# Fitting a nanobody to an MqsR family toxin

The target is an MqsR family toxin from a type II toxin-antitoxin system of Thermotoga petrophila.

Target sequence: MLNVELFLIEFRKAIRLQKATVIGGRKKNRDLASKLGWTYEDILNFLFEELEPAHCISGPEGERDPQFDPGIIFKFKVKIENIDVYVKIKKILEEDFFVVISFHEAER

The binder is a 117-residue nanobody, which starts as: QVQLQESGGGLVEAGGSLRLSCLGSGLTSNNYEIGWFRQAPGKEREFVASILLRVGYTNYADSVKGRFTISRDNAKNTVYLQMSSLKPEDTAVYYCAGETVTTPLVWGQGTQVTVSS

Folding the sequences together gives this model.
């Protein structure tokens, strides 16, 4: 079973190898990025440096929607500038590629 | 330099279907997110759907989920938007757009979709 420590090691490697991205099409992601004044590269750099196993709130989970590629999903909560931020990351297994699906303000 | 060209727009009756195409050229890698946006008269341009070319991951606006399907054919450098169950509210100019983590958004010229009642 993949644990969160190994997942984050692989995620950091994927960022360095340009095998990670942020979904720009999600409005909540764009809204938080705009509020912080961050590019998608800034988001990936923050997650590379600051995301730790202790932030994990859920995972591993499989992809439930058959429209999407199979993968392993972990969910995290981090605090940025007094904002609680929800982060959802998927590893797409066939490509060794990582997608930050969610990067937005957490619900109360 | 990346260039995107839309096609497939037109006039269609409510409840009908239309398929839009976005032909890309100058794509130097497969790490682009390609998406569709639309703009109705007097409204802001809004997100419709997107796909990650490398892995086929898709995302949809709530207003089109279940009715629109985005897909890709990397061999033809083309992204498709299959629209079905069209409503008059879907009337807009539809734009294809592309970006990577490090590159700014590039836009196509737009294609008109008009849904009549």
């Amino acid at each position: 079973m993949l644990n969160v420590e190994l997942f984050l090691i692989e995620f950091r490697k994927a960022i360095r190898l340009q095998k990670a991205t942020v979904i720009g099409g999600r409005k909540k992601n764009r809204d938080l990025a705009s509020k912080l004044g961050w590019t998608y590269e800034d988001i990936l750099n923050f997650l590379f440096e600051e995301l730790e196993p202790a932030h994990c709130i859920s995972g591993p989970e499989g992809e439930r929607d058959p429209q999407f590629d199979p993968g392993i999903i972990f969910k995290f909560k981090v605090k940025i500038e007094n904002i609680d931020v929800y982060v959802k990351i998927k590893k797409i297994l066939e490509e060794d590629f990582f997608v930050v699906i969610s990067f937005h303000e957490a619900e109360r | 330099q990346v260039q995107l060209q839309e096609s497939g727009g037109g006039l269609v009756e409510a409840g009908g279907s239309l398929r839009l195409s976005c032909l890309g050229s100058g794509l130097t890698s497969n790490n682009y997110e390609i998406g569709w946006f639309r703009q109705a008269p007097g409204k802001e341009r809004e997100f419709v759907a997107s796909i990650l070319l490398r892995v086929g991951y898709t995302n949809y606006a709530d207003s089109v989920k279940g009715r629109f399907t985005i897909s890709r054919d990397n061999a033809k450098n083309t992204v498709y938007l299959q629209m079905s169950s069209l409503k008059p509210e879907d009337t807009a100019v539809y734009y294809c757009a592309g970006e990577t983590v490090t590159t700014p958004l590039v836009w196509g010229q737009g294609t008109q979709v008009t849904v009549s009642s």

The target site centres on a strand containing T21 and the loop that follows it, I23 to R26. Around these lie helix residues Y40, E41 and L44, hydrophobic strand residues I92, F97, V99 and I101, and a loop spanning Q67 to D69.

Numbering is sequential along each chain and follows no antibody scheme. All structures and changes in binding here come from computation, with nothing measured. Each design edits the current lead, initially the starting nanobody.

## 1. V101L

Problem: If V101L is made in the binder's CDR3 loop, would you expect a stronger or weaker binder?

Solution: Much weaker, by prediction. Binder V101 nestles among target T21, Y40, E41 and L44, whereas the leucine design cannot be placed reliably. Leucine is also hydrophobic but reaches farther and branches differently, so it may overfill this space.

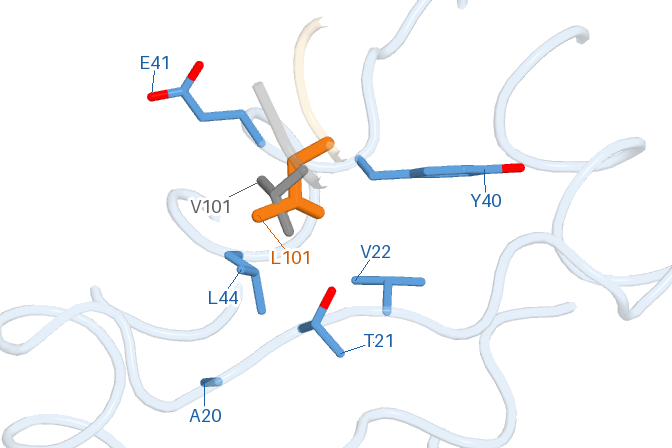
V101L is shown with the old side chain in gray, the new one in orange, and target residues including T21, Y40 and L44 in blue. Dashes in these pictures mark polar contacts in a single prediction; the description keeps to bonds found in a majority of the models.

## 2. V101Q

Problem: Does V101Q weaken the interaction between the binder and the target?

Solution: Yes, it greatly weakens the predicted interaction. No dependable binding arrangement emerges. Glutamine brings a longer, polar side chain to valine's spot beside target Y40 and L44, where its amide may lose water without finding hydrogen-bond partners.

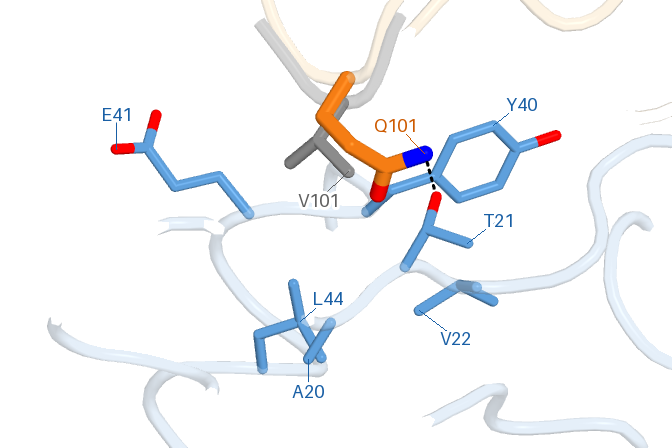
V101Q is shown with target T21, Y40, E41 and L44.

## 3. R54L/V101H

Problem: How does R54L/V101H compare with the current lead in predicted affinity?

Solution: It falls far short. In the lead, binder R54 in CDR2 rests against target F97, near the like charge of target K19. Leucine would remove that repulsion, while histidine puts a polar ring in valine's place. The resulting complex is uncertain, and neither edit can take the blame alone.

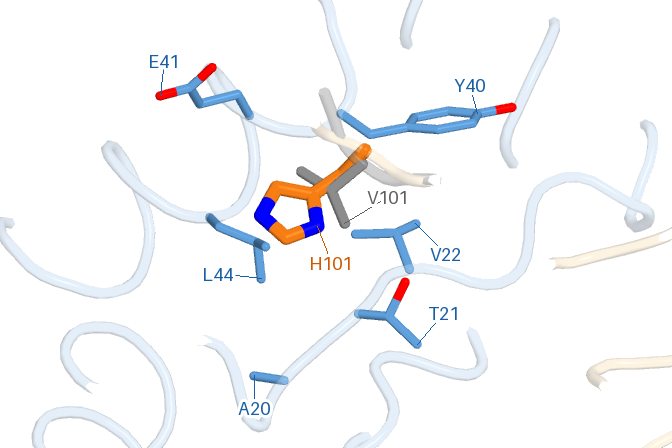
V101H is shown with target T21, Y40, E41 and L44.

## 4. E33P

Problem: Which direction does predicted binding move with E33P?

Solution: Sharply downward. Binder E33, in CDR1, hydrogen-bonds to the backbone of target G24 and G25, glycines whose lack of side chains leaves that backbone accessible. Proline cannot reproduce these bonds and also restricts its own backbone. Either effect could explain why this design finds no convincing fit.

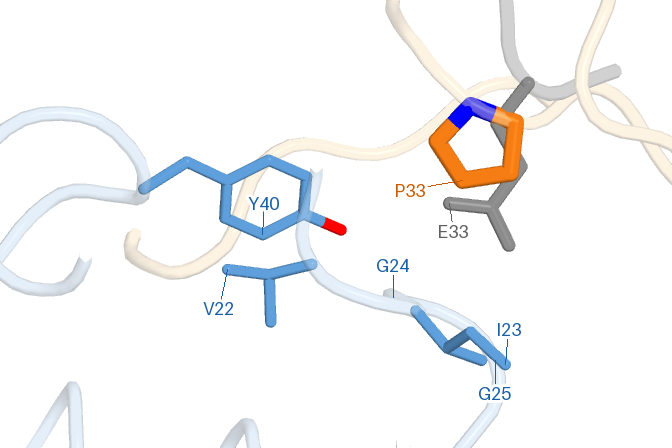
E33P is shown with target I23, G24 and G25.

## 5. E33D/Y57L

Problem: Does E33D/Y57L help or hurt?

Solution: It hurts predicted binding badly, leaving the binder's placement unresolved. Aspartate keeps the charge of binder E33 with less reach toward the target glycines. Leucine removes the ring of binder Y57, in CDR2, which lies against target I23, F68 and I101. Either loss could matter.

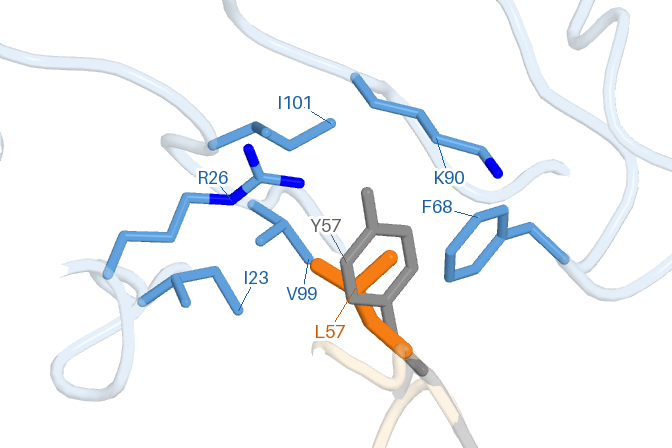
Y57L is shown near target I23, F68 and I101, with the variant laid onto the earlier design's pose.

## 6. Y57W

Problem: What is the effect of Y57W on how well the binder recognises the target?

Solution: Predicted recognition suffers. Tryptophan keeps tyrosine's contacts with target I23, F68 and I101 and adds target K90, while binder N59 settles against target G25. These contacts do not explain the decline, a reminder that touching more residues need not improve a design.

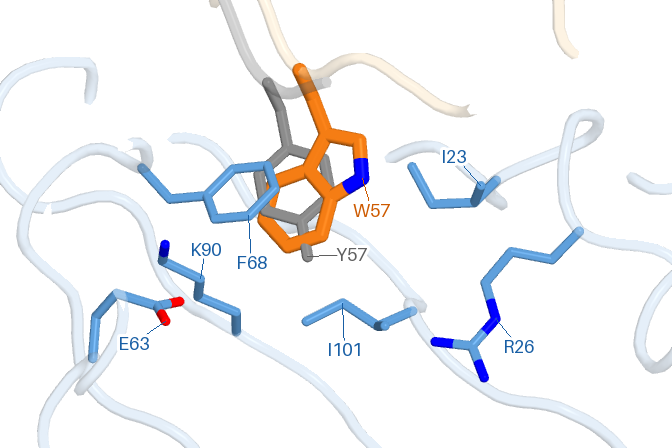
Y57W is shown with target I23, F68, K90 and I101.

## 7. V101A

Problem: With V101A, would you call the result a stronger or weaker binder?

Solution: Far weaker, according to the prediction, and without a trustworthy bound structure. Alanine probably leaves a gap where valine meets target T21, Y40, E41 and L44. Since larger replacements also fare poorly, this spot seems to need valine's size and shape as well as its hydrophobicity.

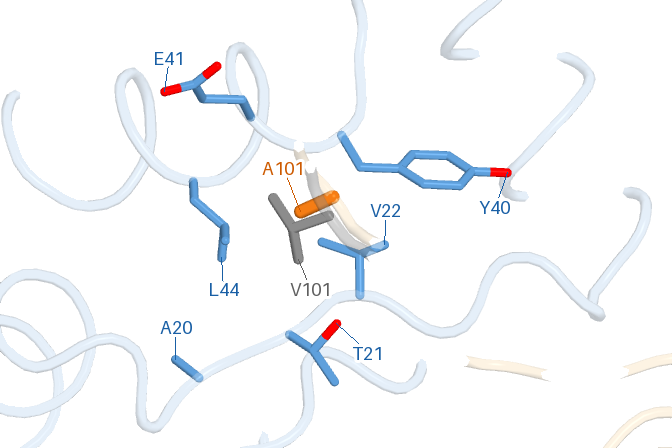
V101A is shown with target T21, Y40, E41 and L44.

## 8. E33V/N59H

Problem: Does E33V/N59H weaken the interaction?

Solution: Yes, the modelled interaction weakens severely, and where the binder sits becomes unclear. Valine's side chain cannot hydrogen-bond to target G24 and G25. Binder N59, in CDR2, only grazes target I23, G25 and R26 in the lead, but histidine there could carry its own cost.

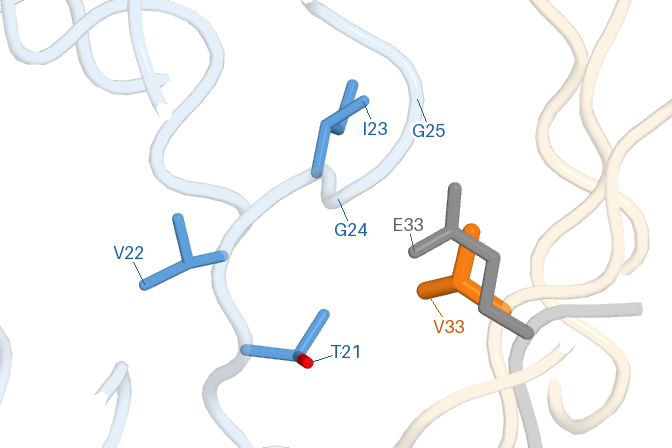
E33V is shown with target I23, G24 and G25.

## 9. G56Y

Problem: Which way does binding move with G56Y?

Solution: Strongly upward in the prediction, making this design the current lead. Binder G56, in CDR2, has no lasting target contact. Tyrosine lies against target Q67 and F68 and makes a backbone hydrogen bond with target D69.

Elsewhere, binder R54 gains a salt bridge to target E95, and binder N59 meets target G25. The ring probably helps by covering unused surface, and may also settle the rest of CDR2.

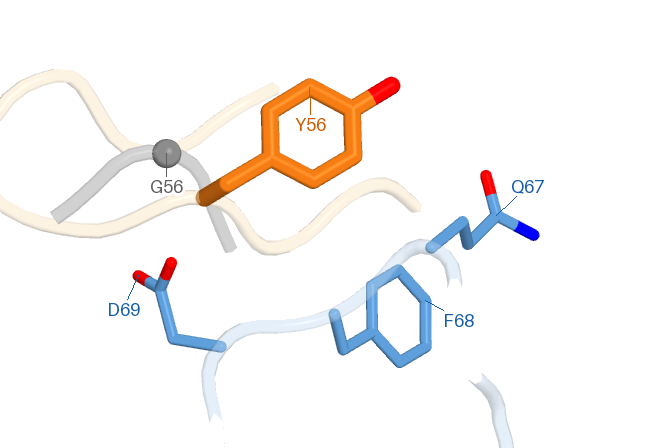
G56Y is shown with target Q67, F68 and D69.

## 10. T100N

Problem: With G56Y carried forward, does T100N help or hurt?

Solution: Neither; predicted binding is about the same, and the edit is not kept. At this CDR3 position, neither threonine nor asparagine holds a steady contact with the target. Binder V101 loses its contact with target Y40 at no evident cost.

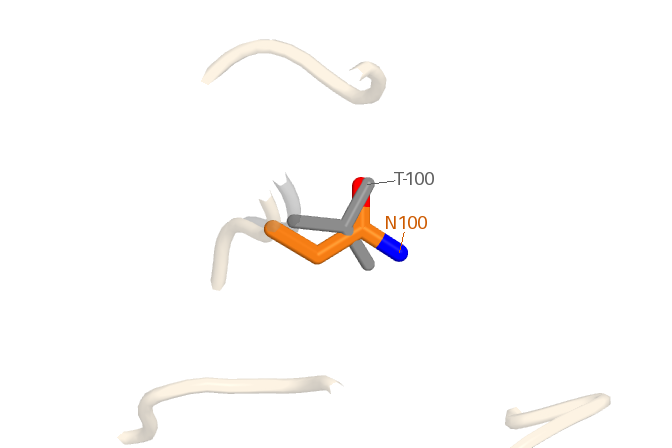
T100N is shown with no target residue close enough to be drawn.

## 11. E33D/T102F

Problem: How does E33D/T102F affect recognition of the target?

Solution: Predicted recognition suffers greatly. Binder D33 still hydrogen-bonds to the backbone of target G24 but loses G25. In CDR3, binder T102 only brushes target E41, whereas F102 presses against target Q18 and E41. Binder R54 also ceases to sit close to target K19.

The shorter acid is a plausible culprit, but so is a bulky nonpolar ring against polar residues. This design cannot separate them.

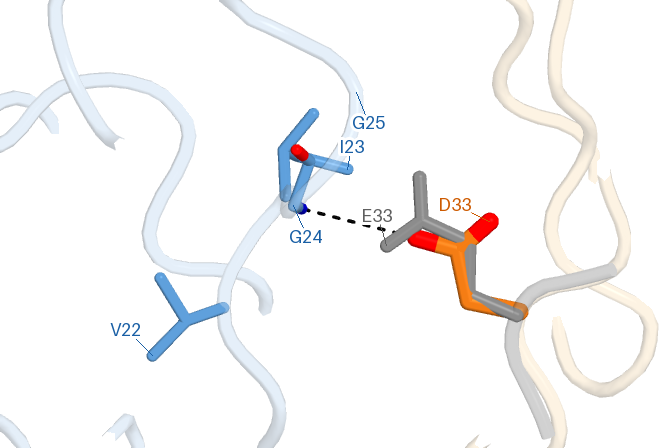
E33D is shown with target V22, I23, G24 and G25.

## 12. E99W/T102K

Problem: How does E99W/T102K compare with the current lead in its affinity for the target?

Solution: It outperforms the lead in predicted affinity, and both edits join G56Y. In CDR3, binder E99 touches target Y40, while the broader W99 reaches both Y40 and target G24. Binder K102 turns a glancing contact with target E41 into a salt bridge. Both changes make chemical sense, but this comparison alone credits neither.

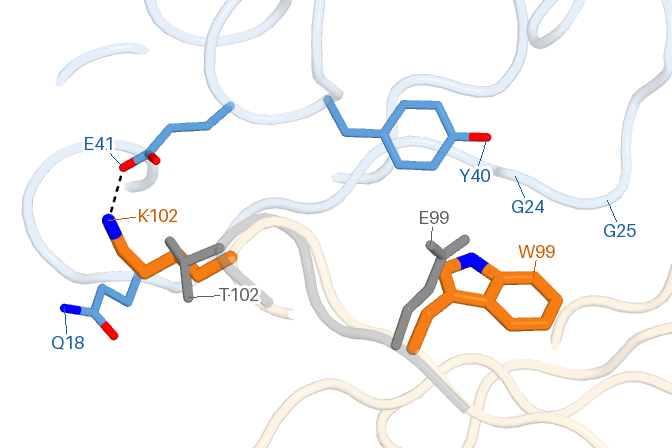
E99W/T102K is shown with target Q18, G24, Y40 and E41.

## 13. S50Y/Y56T

Problem: If S50Y/Y56T is made, is the binder stronger or weaker?

Solution: It is predicted to be much weaker, with no reliable placement. Threonine removes the binder ring that meets target Q67 and F68. Binder S50, in CDR2, lightly touches target G25, so tyrosine there may crowd the target loop. Lost packing, crowding or both could be responsible.

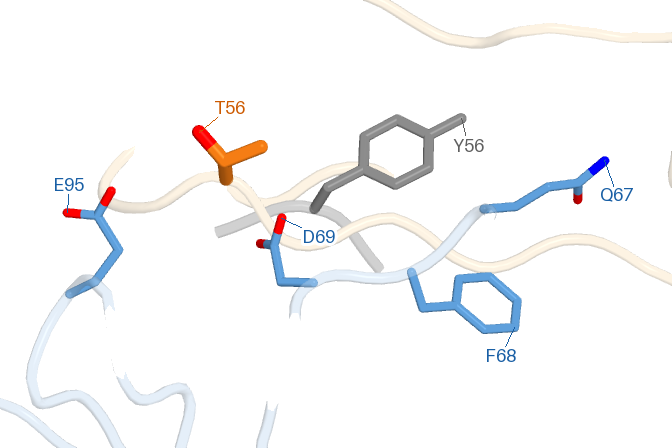
Y56T is shown with target Q67, F68, D69 and E95.

## 14. T100N

Problem: Now that binder W99 and K102 are nearby, does T100N weaken the interaction?

Solution: No, the computed interaction is essentially unaffected, and the lead keeps threonine. Binder N100 just skims target Y40, while binder V101 again loses its contact with that residue. Position 100 appears peripheral in both settings.

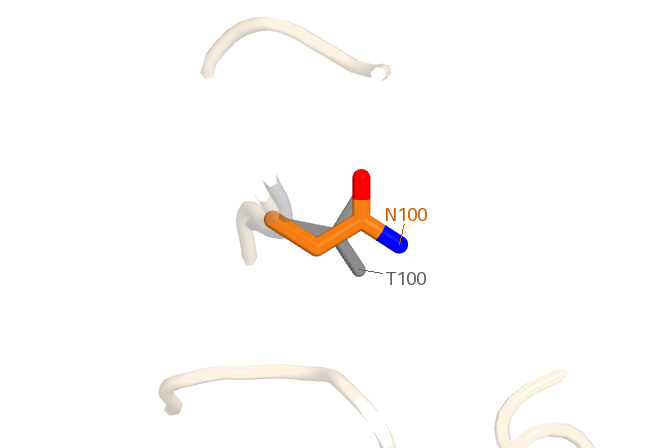
T100N is shown without target residues, as none is near enough.

## 15. W99E

Problem: Which direction does predicted binding move with W99E?

Solution: Downward, so tryptophan stays. Restoring glutamate keeps the contact with target Y40 but loses target G24. Because binder K102 is unchanged, this reversal isolates a benefit from W99. Its flat ring probably covers the glycine and tyrosine better than a flexible, charged side chain can.

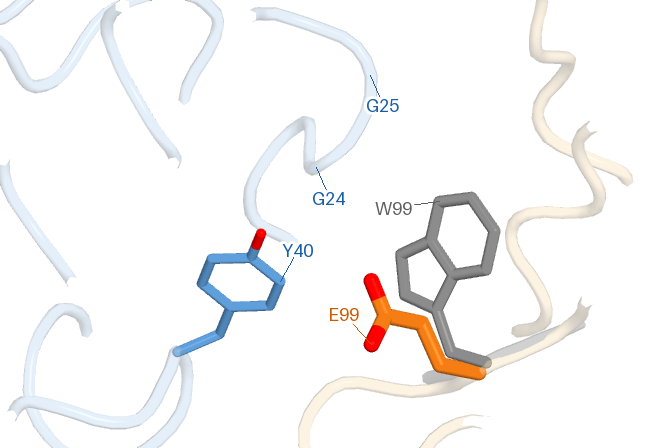
W99E is shown with target G24, G25 and Y40.

## 16. K102T

Problem: Does K102T help or hurt?

Solution: Neither; predicted binding stays about level, and the lead retains lysine. Threonine gives up the salt bridge but still rests against target E41. The charge pair may barely repay the cost of displacing water. Together, the two reversals point to E99W as the main source of the gain in design 12.

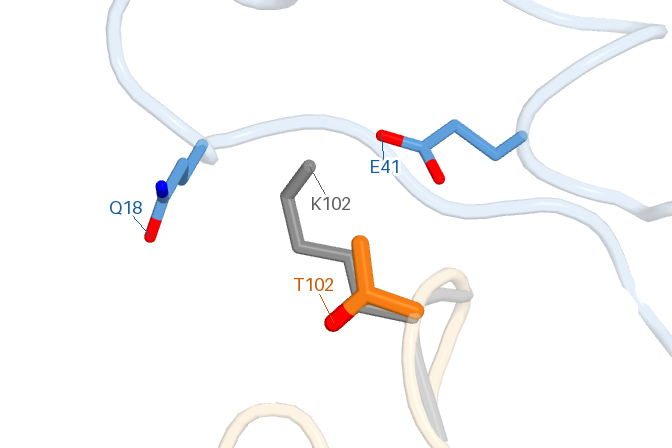
K102T is shown with target Q18 and E41.

## What the target wants

The best overall is design 12, carrying G56Y/E99W/T102K. Its predicted binding is far better than the starting nanobody's, and its interface is modelled with confidence.

Final sequence: QVQLQESGGGLVEAGGSLRLSCLGSGLTSNNYEIGWFRQAPGKEREFVASILLRVYYTNYADSVKGRFTISRDNAKNTVYLQMSSLKPEDTAVYYCAGWTVKTPLVWGQGTQVTVSS

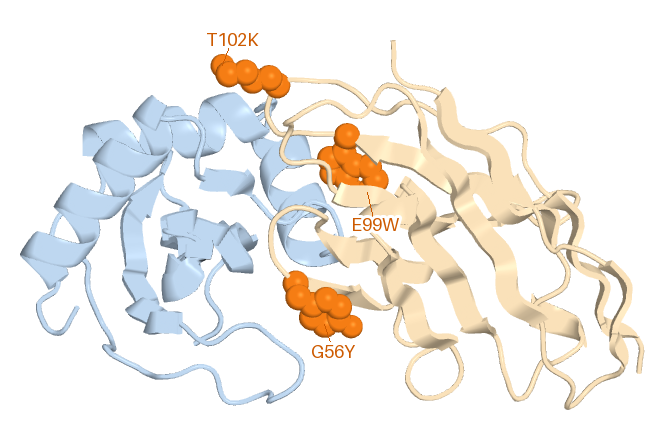
The whole final complex is shown with the target in pale blue, the binder in pale orange and the side chains of G56Y/E99W/T102K as orange spheres.

The predictions favor keeping a compact valine at binder position 101, against target T21 and the nearby helix, and glutamate at binder position 33, reaching the backbone of target G24 and G25. They also favor three binder aromatics: Y56 against target Q67 and F68, Y57 against target I23, F68 and I101, and W99 across target G24 and Y40.

Binder L52, R54 and V55 cover the target's hydrophobic strands in the model, though none is tested alone. There is more freedom at binder position 100, which accepts threonine or asparagine, and 102, which accepts lysine or threonine.

On the binder, the predictions argue against larger, smaller or polar replacements at 101, proline at 33 and tryptophan at 57. Aspartate and valine at 33 are also suspect, though they appear only alongside other edits. Overall, they favor preserving the existing close fits and adding aromatic surface where, as at 56 and 99, more of the target lies within reach.